# Reshaping a minibinder against a RelE/ParE family toxin

An isoleucine sits in the middle of this site, a hydrophobic side chain on a helix studded with positive charge. It belongs to the target, a bacterial RelE/ParE family toxin from a type II toxin-antitoxin system.

Target sequence: MADRRPNYKVLPLPIVQKWATKKLSTAQLREGIKLVRQLRFYPAVPDLKIERCGDGLKIDIEHSSIGQQGWLRAVFCVDEKSKTIYVVHLFWKKTNAILVADRVLADQRISALKHALTRGQKPWR

Starting minibinder, 67 residues: MSDEEFRDIIEIAAAFFGDPETTRFLRELRKMKDRKEAEEYIEEYERFDLSPNLKILIEVLKEFLKE

Predicted complex (target, then binder):
Amino acid sequence: MADRRPNYKVLPLPIVQKWATKKLSTAQLREGIKLVRQLRFYPAVPDLKIERCGDGLKIDIEHSSIGQQGWLRAVFCVDEKSKTIYVVHLFWKKTNAILVADRVLADQRISALKHALTRGQKPWR
Amino acid sequence: MSDEEFRDIIEIAAAFFGDPETTRFLRELRKMKDRKEAEEYIEEYERFDLSPNLKILIEVLKEFLKE
Repeated sequence: MADRRPNYKVLPLPIVQKWATKKLSTAQLREGIKLVRQLRFYPAVPDLKIERCGDGLKIDIEHSSIGQQGWLRAVFCVDEKSKTIYVVHLFWKKTNAILVADRVLADQRISALKHALTRGQKPWR
Repeated sequence: MSDEEFRDIIEIAAAFFGDPETTRFLRELRKMKDRKEAEEYIEEYERFDLSPNLKILIEVLKEFLKE
């Protein structure tokens, strides 16, 4: 008896889905899938370095030897009512510091997401 | 990898691919009873003229299946 169940489902917003499939290599998508698989067990994810980012949380997806795009960063927020982690922004990390534009965009998407959830709207449609 | 792990990967891949063609492919793939049947389905489906997104998805899935 070792059935471990995830705590959360993980859903990238549609705009993030489109960006990821257009911009990421196969290797980067594979690493993203591995990351999401771990993230479903949040907060019991000791191997993931999760830090606050504005109104959300961020995590870096390790740059592999494939591609010279730099590190990939994801910003997400947690909705406890639906047990869903929403990935609201995905972008190339050029430095350790987050750019103000990326933080502002992520916060705007979190605000819009929370508003839609209050009205019962599914943001992934 | 186990059948359970592969099914997790299918579910997560569905969250990254929202276009109708990849969504239908993943829905059919989830119906396969085990990993071997899924591998056979992927191999047969590769013979079609695939959209760019579906080609990417299949390449990713095949890399996981090598584990």

Every structure and every shift in binding here was computed, not measured. Each step changed the working design, meaning the best binder so far, and was compared with it.

## Step 1: E5Y and V60D

Binder E5, on helix 1, formed a salt bridge with target R37, while V60, on helix 4, lay against target T26, L29 and R30. The variant's predicted affinity was far lower, and no reliable pose emerged. Burying a carboxylate beside L29 was a plausible cause, though the lost salt bridge may have contributed.

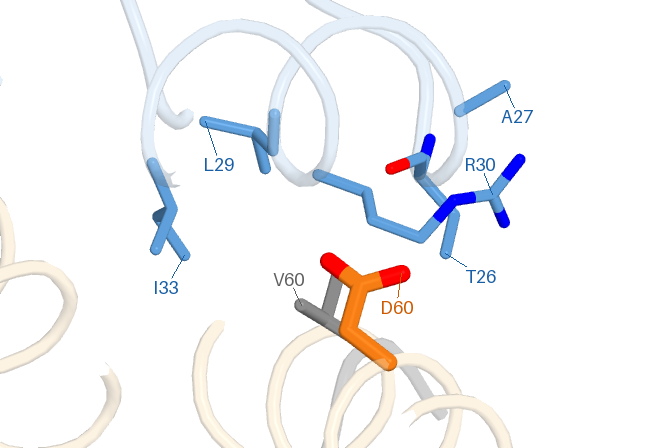
V60D laid onto the earlier pose near target T26, L29 and R30, with the old side chain gray, the new one orange and target residues blue. Only one of the repeated predictions is pictured each time, with dashes for its possible hydrogen bonds; the discussion ignores those that don't recur across predictions.

## Step 2: E5D and V60I

The same two positions, facing target R37 and the patch around L29, took conservative changes. The modelled complex was about equally stable. D5 kept the salt bridge and I60 kept valine's partners, suggesting some latitude in size when the chemistry was preserved.

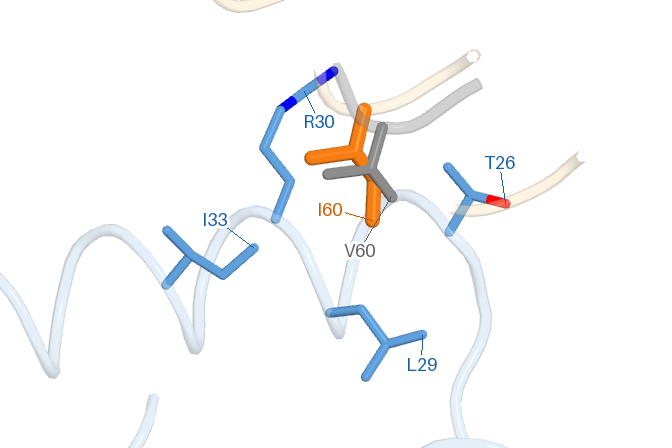
V60I beside target T26, L29, R30 and I33.

## Step 3: I12Y and E63K

Binder I12 rested on target I33, V36, R37 and R40, and E63 paired with target R30. The predicted grip was looser than before. The variant could not be placed with confidence, but tyrosine may have been too bulky, and lysine may have repelled R30.

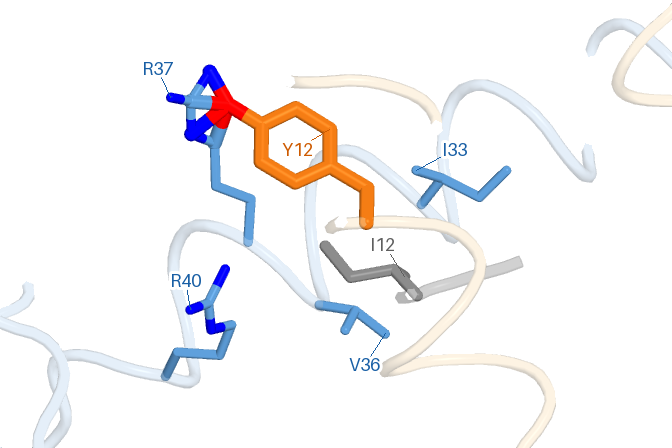
I12Y beside target I33, V36, R37 and R40.

## Step 4: I9V and E63D

Binder I9 only grazed target I33, whereas E63 had its salt bridge to target R30. In the prediction, this pair looked like a wash. V9 leaned on target R37 and the shorter acid still reached R30, so little seemed to be gained or lost.

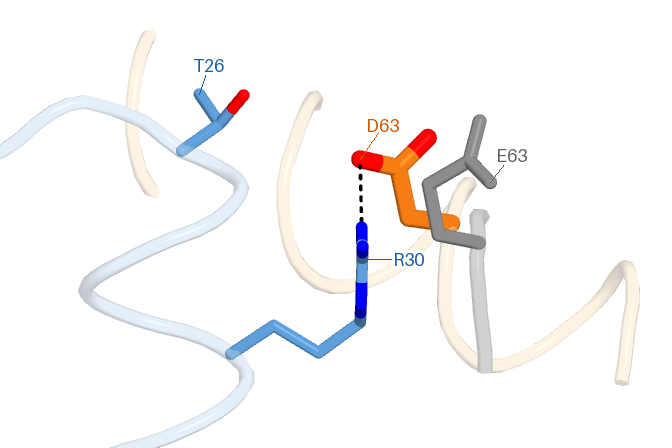
E63D beside target T26 and R30.

## Step 5: I9E and A15Q

On helix 1, I9 skimmed target I33, while A15 touched target P12 and made a backbone hydrogen bond to target Q17. Binding was predicted to be weaker, with no dependable pose. Glutamine may have crowded P12, or glutamate may have sat poorly near the hydrophobic I33.

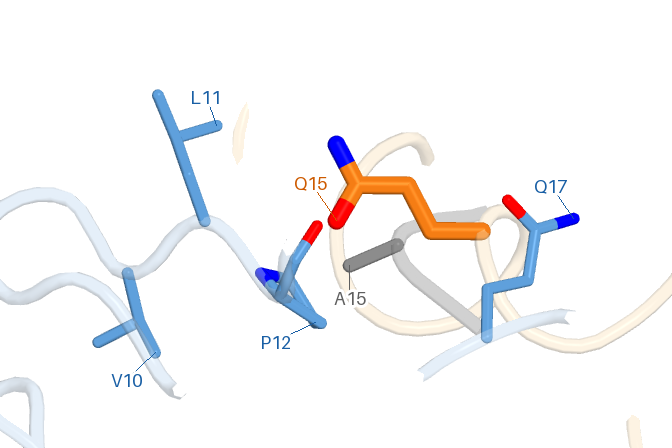
A15Q beside target V10, L11, P12 and Q17.

## Step 6: A15Q and V60D

These changes replaced two small nonpolar residues, A15 by target P12 and V60 by target T26, L29 and R30. Computed affinity fell sharply, and the binding geometry was uncertain. Both variants carrying V60D had now fared very badly, which cast suspicion on the aspartate without isolating it.

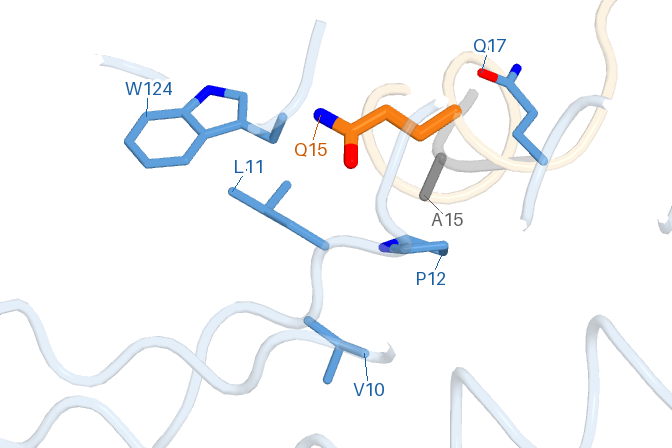
A15Q with target P12, Q17 and W124.

## Step 7: E43Y and I56K

Binder E43, on helix 3, had no lasting contact with the target, and I56, on helix 4, brushed target T21, T26 and L29. Following these changes, the modelled complex was more stable, and the variant replaced the starting binder as the working design.

K56 hydrogen-bonded to the backbone of target T21 and L24 and lay against L29. A target helix gives way to a loop there, and lysine can donate to the free carbonyls at a helix end while its methylenes cover a leucine. That seemed the likelier source of the gain, since Y43 stayed out of contact, but neither change was tested alone.

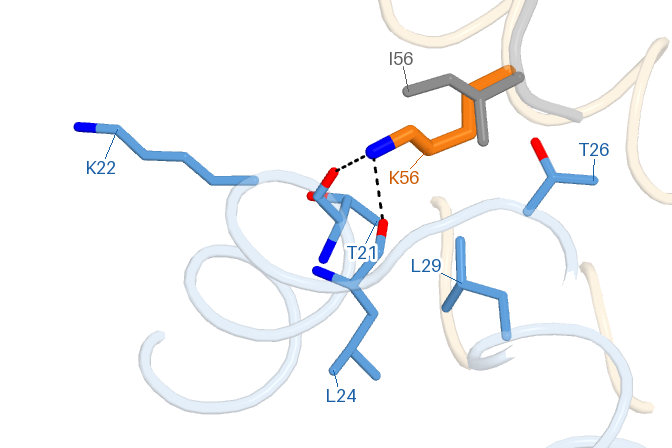
I56K beside target T21, L24 and L29.

## Step 8: A13V and A15G

Binder A13 just reached target I33, and A15 had its backbone hydrogen bond to target Q17. The predicted hold on the target loosened. V13 settled against I33 and G15 kept the bond, so the contacts did not explain the loss. Glycine may have destabilized the end of helix 1, and valine is also a poorer helix former than alanine.

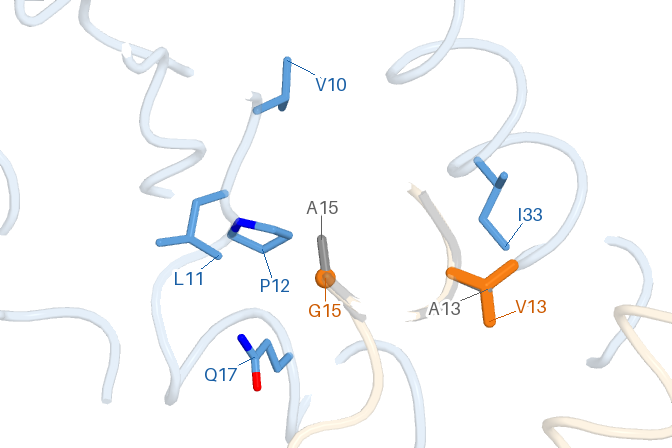
A15G and A13V with target P12, Q17 and I33.

## Step 9: F17Q and F64K

Binder F17, in the loop after helix 1, rested on target T21, while F64 covered target R30, I33 and K34. The prediction showed a large step backward and offered no trustworthy pose. Losing both rings probably stripped away nonpolar packing, and K64 would have faced two positive side chains.

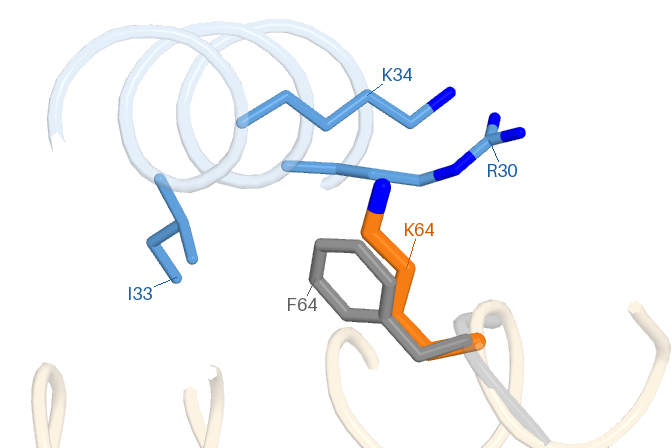
F64K laid onto the earlier pose near target R30, I33 and K34.

## Step 10: G18S and K31R

Binder G18, in that same loop, grazed target Q17, and K31, on helix 2, had no steady partner on the target. The variant was predicted to bind more tightly, and both changes were carried forward. S18 still only grazed Q17 and R31 made no lasting contact, leaving the gain unexplained. Serine may have stiffened the loop.

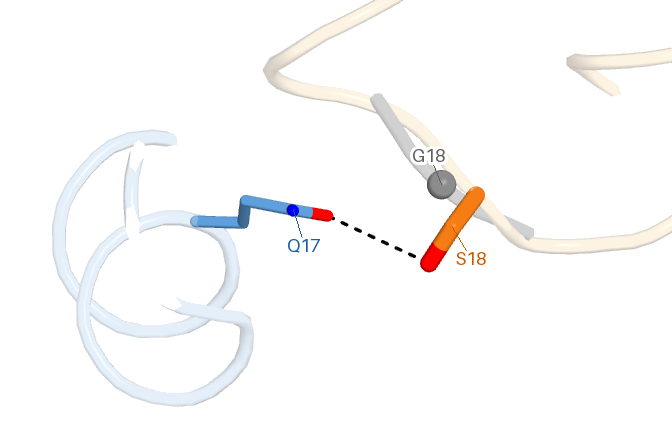
G18S beside target Q17.

## Step 11: K56A and F64Y

Binder K56 held the backbone of target T21 and L24 and touched S25 and L29, while F64 lay across target R30, I33 and K34. Predicted affinity was far lower, with no convincing pose. Alanine could not make lysine's hydrogen bonds, and the tyrosine hydroxyl may have been hard to accommodate.

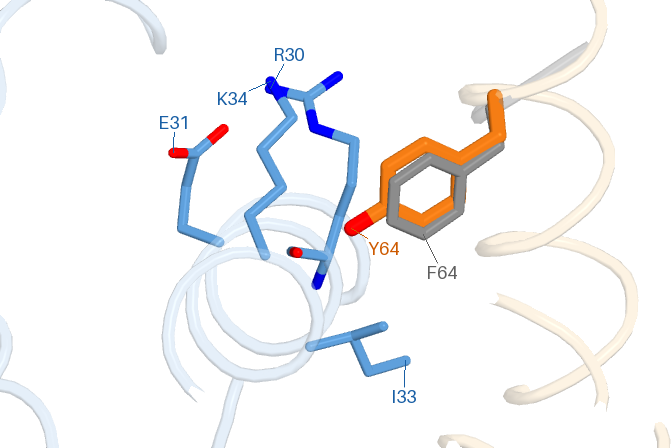
F64Y laid onto the earlier pose near target R30, I33 and K34.

## Step 12: K56A and E59N

Here the lysine at the target's helix end was changed along with binder E59, which hydrogen-bonded to target T26. The computed complex was less stable. A56 and N59 kept only glancing contacts with T21 and T26, respectively, so lost hydrogen bonds were the likely cost. The drop was milder than in step 11, hinting that F64Y had done harm of its own.

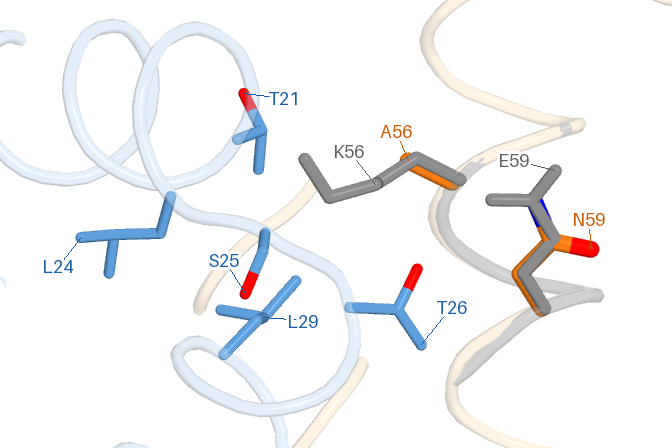
K56A and E59N with target T21, L24, T26 and L29.

## Step 13: I12A and E63L

Binder I12 now sat against target I33, V36 and R37, and E63 still paired with target R30. The predicted grip was tighter than before, and this became the working design.

A12 still touched V36 and R37, while L63 lay on target T26 and R30. Binder I9, A13 and F16 gained packing against target R37, I33 and G32, respectively, although E5 lost its packing on R37 and A15 its hydrogen bond to target Q17. Alanine may have let helix 1 settle closer, consistent with tyrosine's poor showing there, and leucine may have suited the aliphatic stem of R30. Their contributions could not be separated.

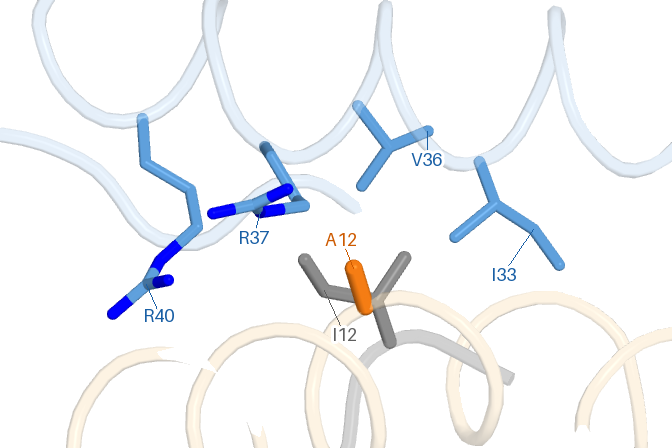
I12A beside target I33, V36, R37 and R40.

## Step 14: E11D and K62Q

Neither E11, on helix 1, nor K62, on helix 4, touched the target consistently. Predicted binding came out about even. D11 gained a backbone hydrogen bond with target R40, perhaps too exposed to water to add much, and Q62 stayed out of contact.

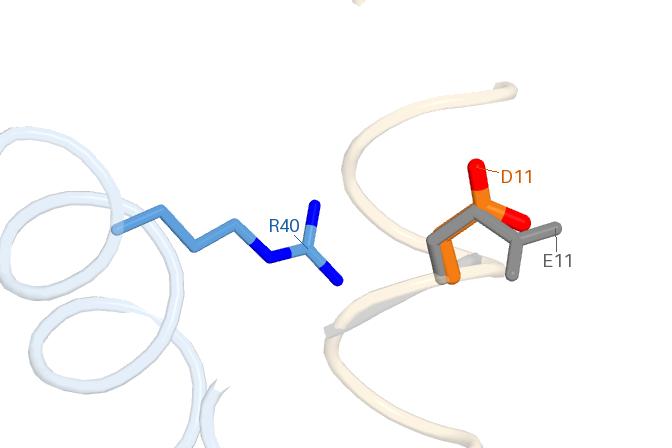
E11D beside target R40.

## Step 15: I9V and E11D

Binder I9 now leaned on target R37, while E11 remained unengaged. The variant was expected to bind on a par with the working design. V9 kept the R37 contact, and D11 merely brushed target R40, suggesting that its earlier hydrogen bond was marginal.

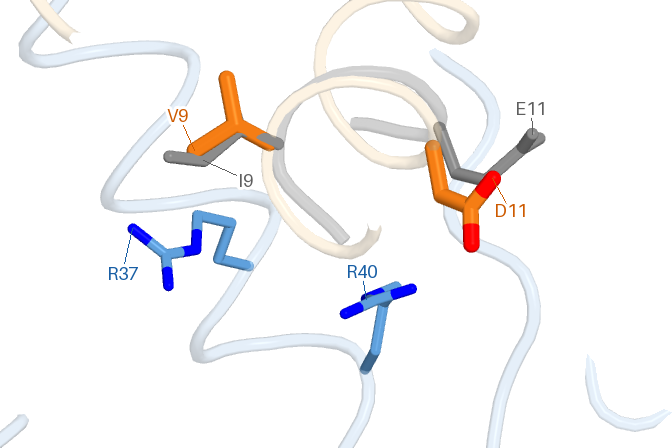
I9V and E11D with target R37 and R40.

## Step 16: I9V and A14R

Binder I9, against target R37, was changed together with A14, which had no regular target contact. Computed affinity was essentially unchanged. V9 again met R37 and R14 found no partner. Binder A15 gained contacts with target Q17 and V36 while A13 and V60 lost theirs with target I33, shifts that may have cancelled out.

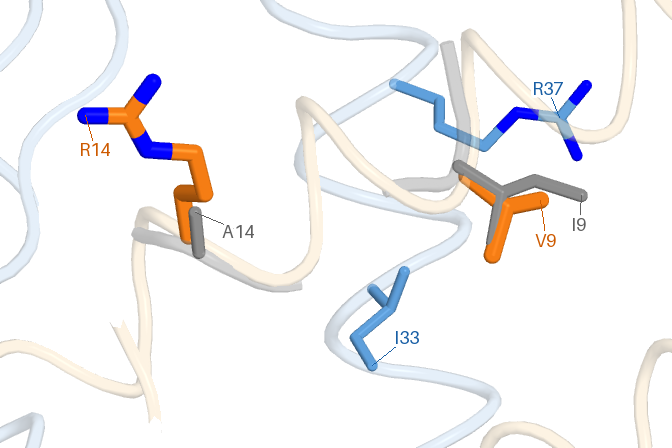
I9V and A14R with target I33 and R37.

## Step 17: F17Q and E67W

Binder F17 covered target T21, and the terminal E67 formed salt bridges with target R30 and K34. The modelled complex was much less stable. Binder Q17 scarcely reached target Q17, and W67 made no steady contact. Although A15 gained contacts, F16 came away from target P12 and L90, and A13 from target I33. Both F17Q variants fared very badly, so this ring may brace its neighbour F16, but the lost salt bridges could also have mattered.

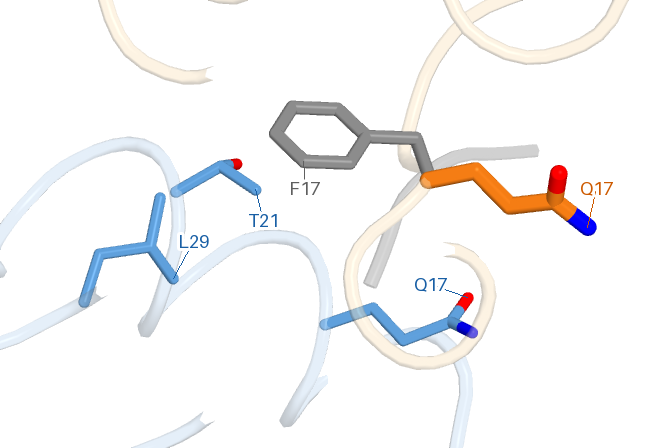
F17Q beside target Q17, T21 and L29.

## The resulting design

The best design came from step 13 and carried I12A, G18S, K31R, E43Y, I56K and E63L. It was predicted to bind far better than the starting binder, with a confidently modelled interface.

Final sequence: MSDEEFRDIIEAAAAFFSDPETTRFLRELRRMKDRKEAEEYIYEYERFDLSPNLKKLIEVLKLFLKE

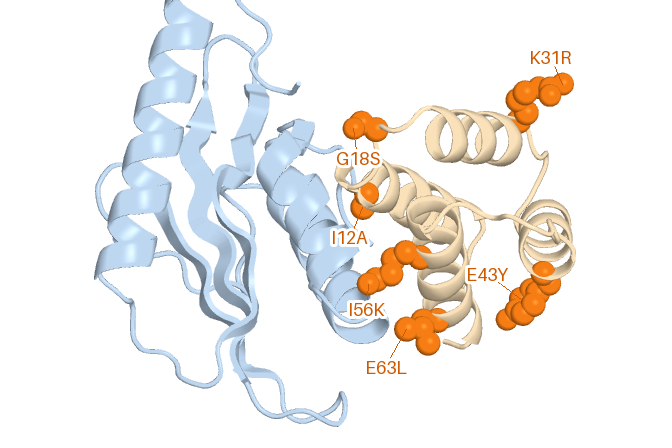
The whole final complex, with the target pale blue, the binder pale orange and side chains that differ from the start as orange spheres.

## What this target wants from a binder

The predictions favored a nonpolar core around target I33, built from binder A13, F16, V60 and F64, with F16 also reaching target P12 and L90 and F17 covering target T21. They favored alanine at binder positions 12 and 15, valine or isoleucine at 9 and 60, and, alongside A12, leucine at 63.

Around that core, the preferred models had binder K56 bonding to the backbone of target T21 and L24, E59 to target T26, and S18 to target Q17. Acids met the basic rim, with binder D8 at target R37 and R40, and E67 at target R30 and K34. D8 and F16 were never varied, so their roles rested on modelled contacts alone.

Because changes came in pairs, blame was less certain, but the predictions argued against charge at binder position 60 or 64, bulk at 12 or 15, glycine at 15, lysine at 63, and replacing F17, K56 or F64.